Recognition of a Sphingobacterium tail fiber domain by a helical minibinder

A tyrosine marks one end of this binding site. It sits in a loop, beside a long helical surface lined with leucines and isoleucines and dotted with polar side chains. The target is a tail fiber domain-containing protein from Sphingobacterium, possibly a single domain of it, and the binder is an 89-residue minibinder with two helices. All the structures and effects described here are computed predictions, and none has been measured.

Target sequence: MTIKSIVIIGAIMGFAHTANAQQIEEKELKVNVQTISQPFAVLNSLEPVTFNFNTEKYKAFELPKSKQYGFTTANASPEVITKQAKIYKTGKNATKAFQYDEVNNENLIPVLVAAIKEQKAEIEALRKELENLKKTAE

Starting binder sequence: GKKKKEKRRKRLNKFLSKFTEELKKFEKAQKKLRKNLEQIKEKIKSGKKSKKKRKKAKKFLKEKIQEALKEENKPTKKFYLEILRLLKQ

Co-folded model of the target and the binder:
């Protein structure tokens, strides 16, 4: 069971280099920063699917008619769910708001990175265990 | 345009779905390997205490090698073979 290294997508922070721009430090912009724990609990909550939007019933949304790749949301962890809201007119002076859940790709990518890091750590742990077994036999 | 942006979004979603599936499969295989490794470590400890228990540990390893061959899992087979080689020394 060996997986070749997967390209890790890291966060890159950009810096403004103009002297007259107000710099906001990351510590002041972001609060309650925590590492992503148990990324596979999140991934295991996702069911990969293909689907088509019901564009006949929801013509006002102007959704794509082609087959889509995505996930079901019924059991999905809330960390990767985004609620979409659509408003359209149902009558002359009447509007109706629709909401539906969707997996947020932007939130999923950090979870995938955490999962890759966890897999790498386990592979390294397994290799250390093998090396220890070799030492004991010497 | 709008169609080019939607095409890139569709390709990204397809990649994320397939990549997620593969990561889940790999994690499941890693957990199975970890569980078997812990059993092998316990049998090796027991084998140091007696020749009979060492023979049982070798038998267990040979069985797991056959399982890995049947599943065409070459990395797992190689891992067990290294441990078996250590026990034969």
């Amino acid at each position: 069971m060996t997986i070749k290294s997967i390209v890790i997508i890291g966060a890159i922070m950009g810096f403004a280099h103009t002297a007259n721009a107000q710099q906001i430090e990351e510590k002041e912009l972001k609060v309650n920063v925590q590492t992503i724990s148990q990324p596979f609990a999140v991934l295991n909550s996702l069911e990969p699917v293909t689907f088509n939007f019901n564009t006949e019933k929801y013509k006002a949304f102007e959704l794509p008619k082609s087959k889509q790749y995505g996930f079901t949301t019924a059991n999905a962890s809330p960390e990767v769910i985004t609620k979409q809201a659509k408003i359209y007119k149902t009558g002359k002076n009447a509007t109706k708001a629709f909401q539906y859940d969707e997996v947020n790709n932007e939130n999923l990518i950090p979870v995938l990175v955490a999962a890759i890091k966890e897999q790498k750590a386990e592979i390294e742990a397994l290799r250390k265990e093998l090396e220890n077994l070799k030492k004991t036999a010497e | 345009g709008k169609k080019k942006k939607e095409k890139r979004r569709k390709r990204l979603n397809k990649f994320l779905s397939k990549f997620t599936e593969e990561l889940k499969k790999f994690e499941k295989a890693q957990k199975k390997l970890r569980k078997n490794l812990e059993q092998i470590k316990e049998k090796i400890k027991s084998g140091k205490k007696s020749k009979k228990k060492r023979k049982k540990a070798k038998k267990f390893l040979k069985e797991k090698i056959q399982e890995a061959l049947k599943e065409e899992n070459k990395p797992t087979k190689k891992f067990y073979l290294e441990i078996l080689r250590l026990l034969k020394q």

Each step makes one or more swaps in the binder and compares the result with the working design, the best one so far. Initially, the binder's first helix runs from that tyrosine, the target's Y69, past F40 and L43 and along the target helix as far as E129. The binder's second helix meets the target around L130.

The first step is K14->W, replacing a first-helix lysine that rests against the target's Y69. In comparison to the working design, the binder carrying it shows no change in predicted affinity. The tryptophan also rests on Y69, but the pose shifts and the binder's E82 and L86 lose contacts at the far end. An aromatic partner seems to offer this tyrosine no net advantage, and the lysine stays.

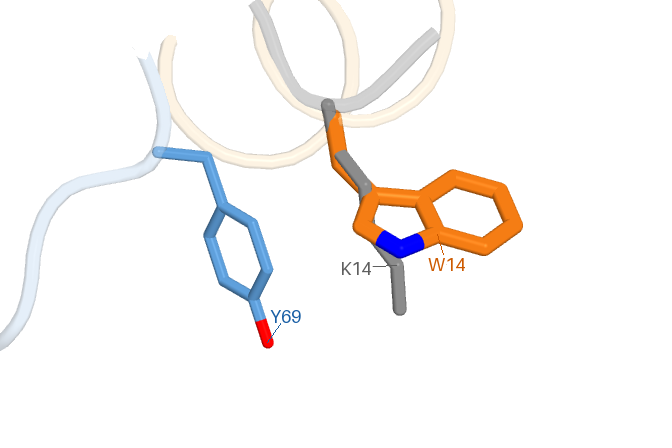
K14->W beside the target's Y69, with the old side chain in gray, the new one in orange and target residues in blue. Throughout, dashed lines are the polar contacts of just the one model drawn; the description keeps to bonds found in a majority of the models.

Next come K14->Q, L23->Y and R34->E. The binder's K14 touches the target's Y69, L23 nestles among F40, L43 and I116, and R34 lies on L126 and forms a salt bridge with E122. The variant's affinity is estimated to be lower than that of the working design, and it is set aside. No reliable pose emerges. Crowding at position 23 and charge repulsion at 34 are both plausible causes.

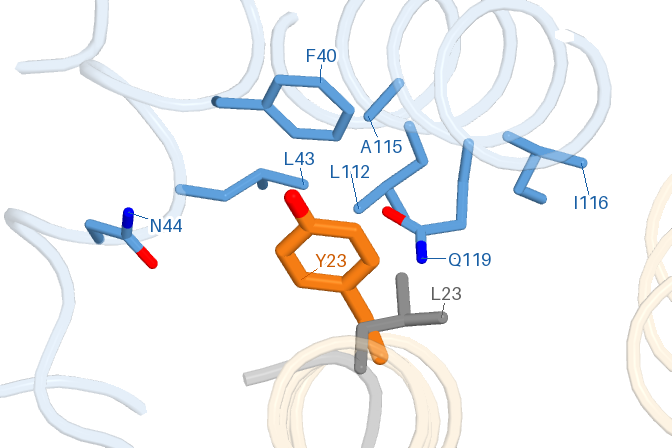
L23->Y among the target's F40, L43, L112, I116 and Q119.

The swap E27->N alters a first-helix glutamate lying against the target's F40. Set against the working design, it is predicted to bind better, and it is carried forward. The asparagine still touches F40, while the binder's L23 now reaches the target's L112. A short, neutral side chain may sit more comfortably by the aromatic ring, although the contacts explain little of the gain.

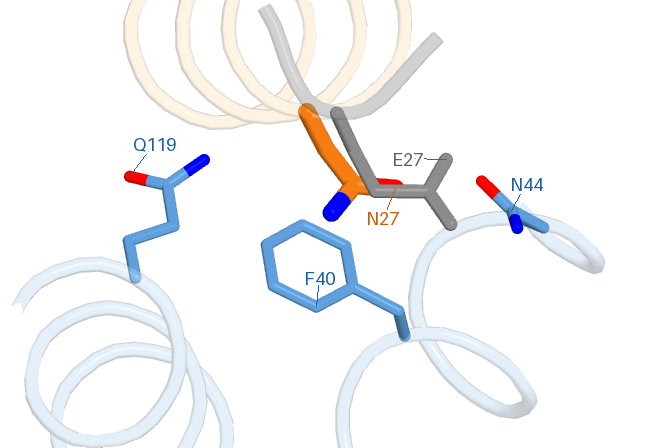
E27->N near the target's F40, N44 and Q119.

The following step combines R34->Y, I44->H and E82->D. The binder's R34 pairs with the target's E122, I44 grazes L133, and E82, on the second helix, leans on L130. Compared with the working design, these swaps are predicted to reduce affinity sharply, and they are dropped. The complex cannot be placed with confidence. Tyrosine cannot form the arginine's salt bridge, which may matter, but the other swaps could share the blame.

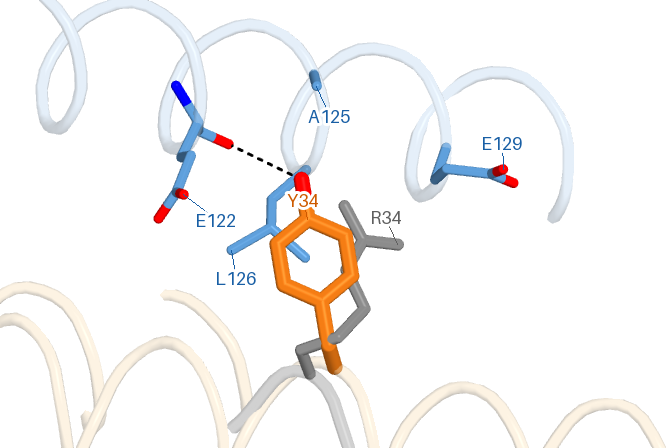
R34->Y near the target's E122, L126 and E129.

Then E6->D, L23->F and E82->Y are made together. The binder's E6 brushes the target's P64 and E82 touches L130, while L23 contacts L112 and I116 and hydrogen bonds through its backbone to Q119. The binder carrying them shows a predicted loss of affinity, so the working design stands. The phenylalanine reaches the target's F40, L43 and A115, but the binder's L23 and Q30 hydrogen bonds to Q119 disappear. D6 finds no lasting partner and Y82 only skims the target's E131. The ring may wedge the helix out of position.

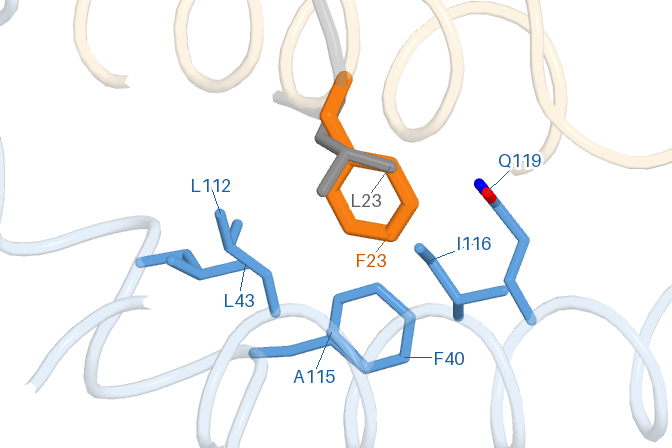
L23->F among the target's F40, L43, A115, I116 and Q119.

Another step brings K24->R, K41->V and F79->R. The binder's K24 touches the target's L43 and N44 and hydrogen bonds to the backbone of L46. K41 pairs with E129, and F79 covers L126 and L130. This variant's affinity is estimated to be far lower than that of the working design, and it is discarded. With no dependable pose, the cause is uncertain, but valine forfeits a salt bridge and R79 puts a charge where a ring covered leucines.

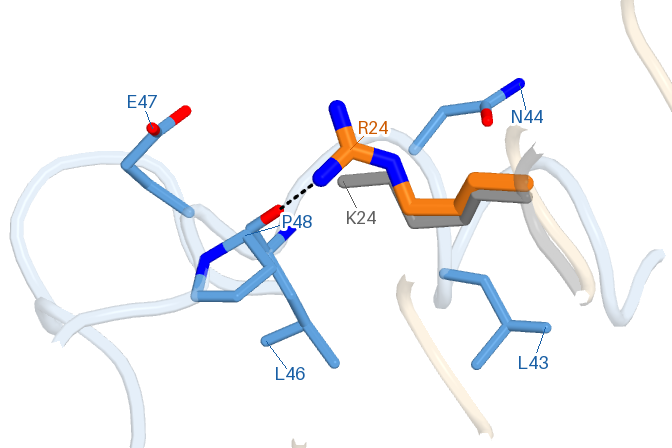
K24->R near the target's L43, N44 and L46.

The swaps L16->A, L23->F and L33->W replace three first-helix leucines, which touch the target's N105, the L112 and I116 pair, and L126, respectively. The prediction is for weaker binding than the working design, and none is kept. A16 and W33 retain their partners. F23 again spreads onto the target's F40 and L43 and lacks the backbone hydrogen bond to Q119. The repetition suggests that a ring fits poorly here, though it is never tested alone.

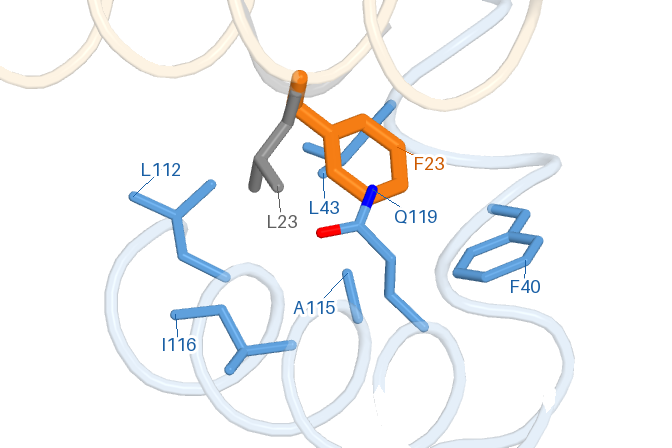
L23->F with the target's F40, L43, L112, A115 and Q119.

Next are K5->E, on the first helix, and R54->L and L87->Y, on the second. None of the old residues has a lasting contact with the target. Compared with the working design, the set is predicted to enhance affinity greatly, and all three are adopted. The new side chains make no lasting contact either. Elsewhere, the binder's L37 gains the target's L126 and L130, and its K58 hydrogen bonds to the backbone of L133, while some contacts near Y69 and Q119 fade. The effect appears indirect, perhaps a reseating of the helices, and no single swap can be credited.

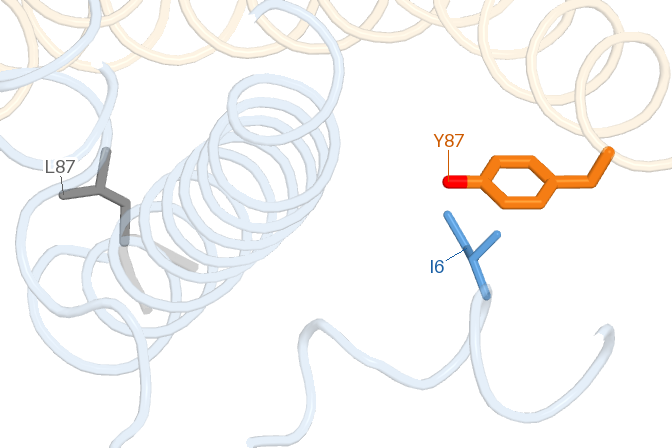
L87->Y and the target's I6, with the old binder laid onto the new pose.

The swap T20->I changes a first-helix threonine that sits against the target's L43 and F71. In comparison to the working design, the binder carrying it shows no change in predicted affinity, and threonine remains. Isoleucine keeps both partners and adds the target's L112, but the binder's L16 loses I109 and its E72 loses a hydrogen bond to Q119. The gains and losses seem to cancel.

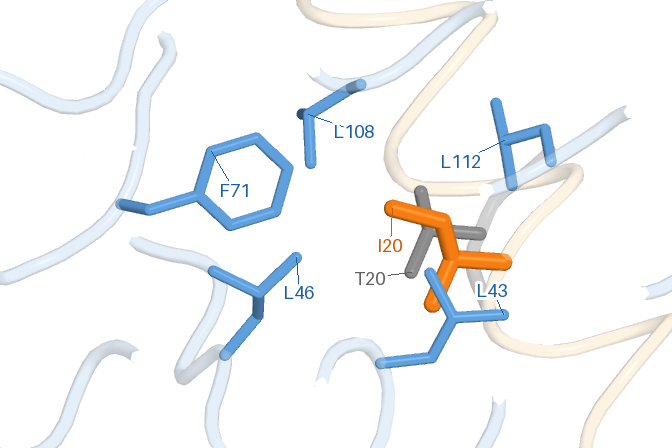
T20->I among the target's L43, F71 and L112.

A further step joins N27->M, R34->E and L86->A. The binder's N27 touches the target's F40, L86 grazes I109, and R34 now lies on L126 and bridges to both E122 and E129. The variant's affinity is estimated to be far below that of the working design, and it is rejected. M27 keeps F40, but E34 and A86 hold nothing, and the binder's T20, L23 and L37 lose hydrophobic contacts. Placing an acid between the target's glutamates is the likeliest cause.

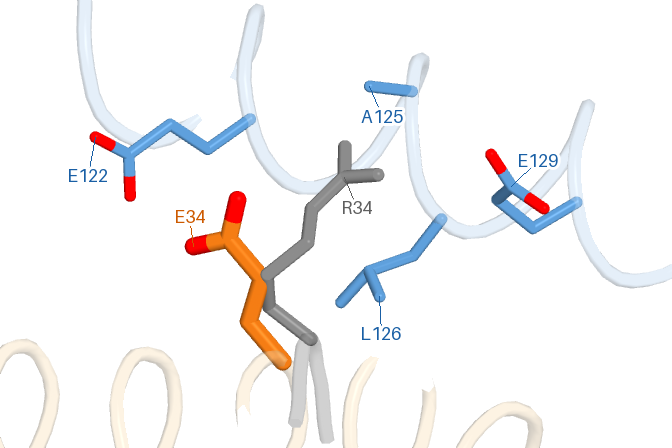
R34->E near the target's E122, L126 and E129.

Then come S17->H, T20->V and K58->V. The binder's S17 skims the target's Y69 loop, T20 touches L43 and F71, and K58 lies on L130 and L133, hydrogen bonding to the latter's backbone. Predicted binding is equivalent to that of the working design, which is retained. Histidine reaches the target's P48 and hydrogen bonds to the backbone of V49. V20 keeps the threonine's partners, as suits its similar shape, while V58 gives up the hydrogen bond. These changes may offset one another.

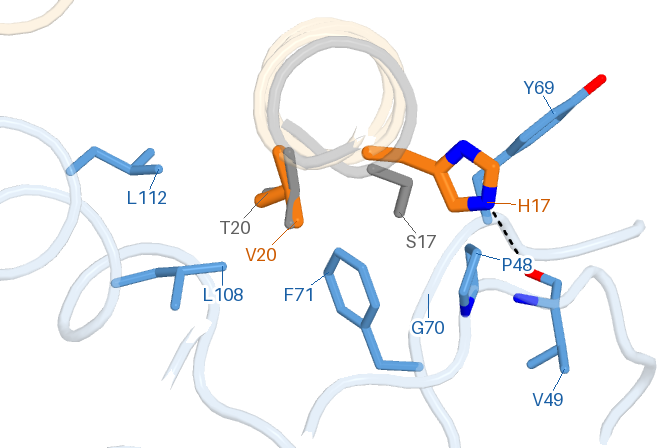
T20->V and S17->H near the target's P48, V49, Y69 and F71.

The next step makes N13->S, K58->Q and E72->H. The binder's N13 touches the target's Y69 and hydrogen bonds to N105, K58 holds L130 and L133, and E72, on the second helix, hydrogen bonds to Q119. Compared with the working design, the swaps are predicted to enhance affinity, and all are carried forward. S13 keeps the bond to N105 and Q58 keeps only L130. H72 preserves the bond to Q119 while settling against the target's I116, K120 and I123. A ring that both packs and hydrogen bonds plausibly suits this mixed surface, though its share is not isolated.

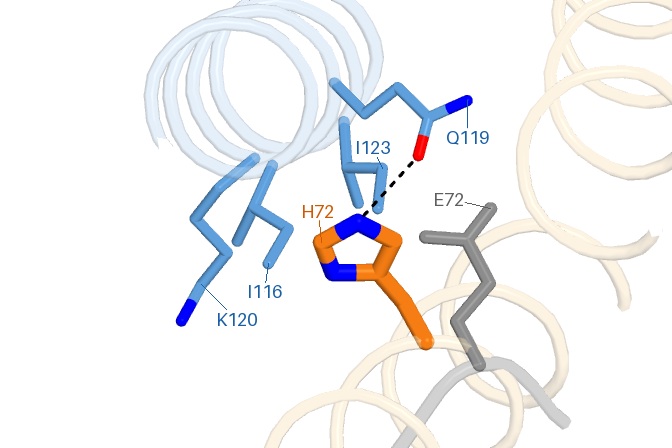
E72->H beside the target's I116, Q119, K120 and I123.

The swap L69->M concerns a second-helix leucine that lies on the target's K120 and I123. The binder carrying it shows essentially the same predicted affinity as the working design, so leucine stays. Methionine holds I123 but not K120. Covering the isoleucine with a nonpolar side chain may be enough.

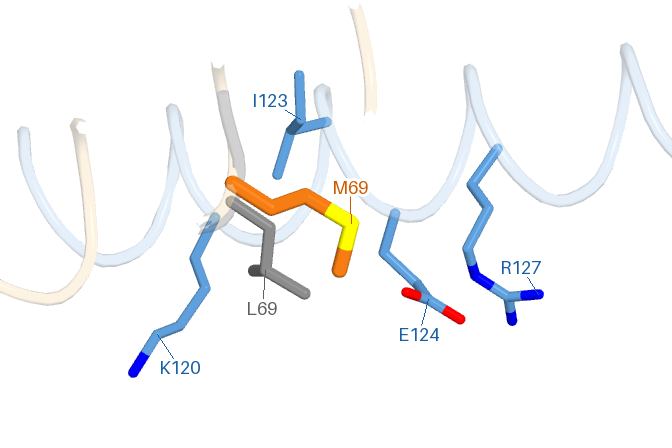
L69->M near the target's K120 and I123.

Next, F26->T, K41->R and L69->E are combined. The binder's F26 covers the target's Q119 and I123, K41 pairs with E129 and touches L133, and L69 lies on K120 and I123. The variant's affinity is estimated to be much lower than that of the working design, and it is not kept. Arginine reproduces the lysine's contacts, but T26 touches only Q119 and E69 has no lasting partner. Uncovering the target's I123 from both binder helices at once is the probable cost.

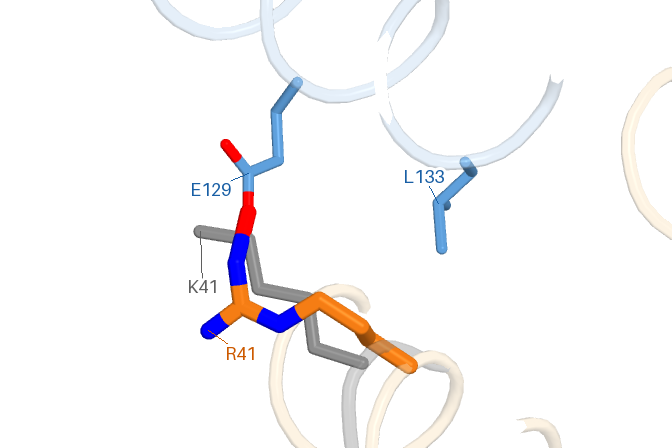
K41->R beside the target's E129 and L133.

The swaps K18->I, T20->W and L37->M all fall on the first helix. The binder's K18 touches the target's Y69, T20 meets L43 and F71, and L37 spans L126, E129 and L130. Modelled binding is weaker than for the working design, which stands. M37 keeps its partners, while I18 loses Y69. W20 leaves the target's F71 for F40, N44 and P48, and the binder's S13 and L23 lose N105 and I116. Tryptophan may be too large for a spot that accepts threonine, valine and isoleucine.

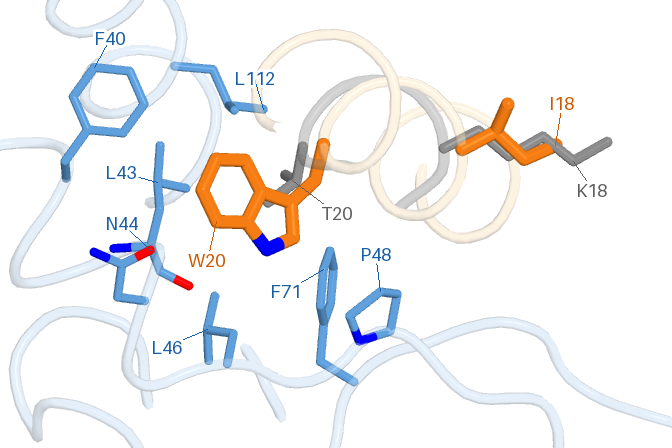
T20->W and K18->I near the target's F40, L43, P48 and F71.

Another step introduces S17->Y, F26->M and L37->Y. The binder's S17 touches the target's G70 and F71, F26 covers Q119 and I123, and L37 spans L126, E129 and L130. Compared with the working design, the set is predicted to preserve affinity, and it is not adopted. Y17 moves onto the target's P48, V49 and Y69, and Y37 adds L133, but M26 only grazes Q119. The tyrosines may compensate for the lost phenylalanine.

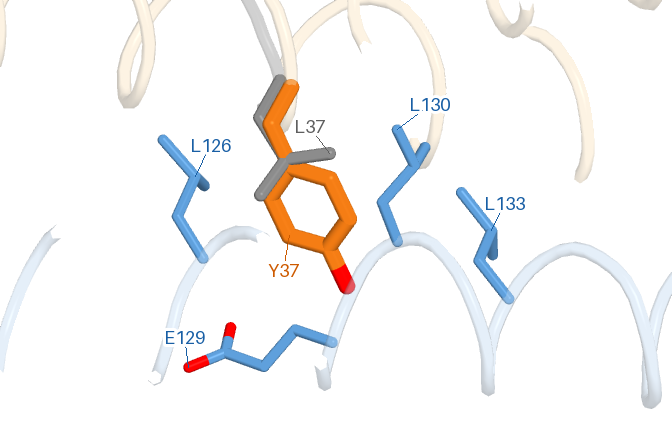
L37->Y beside the target's L126, E129, L130 and L133.

The best design overall therefore carries K5->E, N13->S, E27->N, R54->L, K58->Q, E72->H and L87->Y. It is predicted to bind far better than the start, with a confidently modelled interface. Its second helix now runs along the target helix, with the binder's F79 on the target's L112, V113 and I116, and its I83 and Y87 on I109.

Final binder sequence: GKKKEEKRRKRLSKFLSKFTEELKKFNKAQKKLRKNLEQIKEKIKSGKKSKKKLKKAQKFLKEKIQEALKEHNKPTKKFYLEILRLYKQ

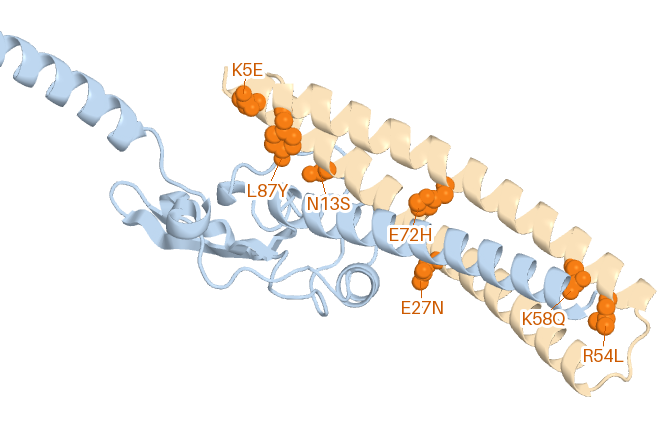
The final complex, with the target in pale blue, the binder in pale orange and side chains that differ from the start as orange spheres.

The predictions favor a binder that covers the target's hydrophobic stripe, from I109 through I116 and I123 to L130, with both helices. Nonpolar side chains at binder positions 16, 19, 23, 26, 33, 37, 69 and 79 supply much of that cover. Near the target's F40, L43 and F71, the models prefer modest sizes: a small branched residue at binder position 20, leucine at 23 and asparagine at 27. The target's E122 and E129 appear to want positive partners at 34 and 41, and its Q119 is well served by histidine at 72. Larger rings at 14 and 17, by the target's Y69, seem tolerated without predicted benefit.

The changes to avoid, inferred from combined swaps, are bulky rings at binder positions 20 and 23, loss of the arginine at 34, charges at 69 or 79, and anything that leaves the target's I123 bare. Positions without direct contacts also deserve attention, since the largest predicted gain comes from swaps at such sites.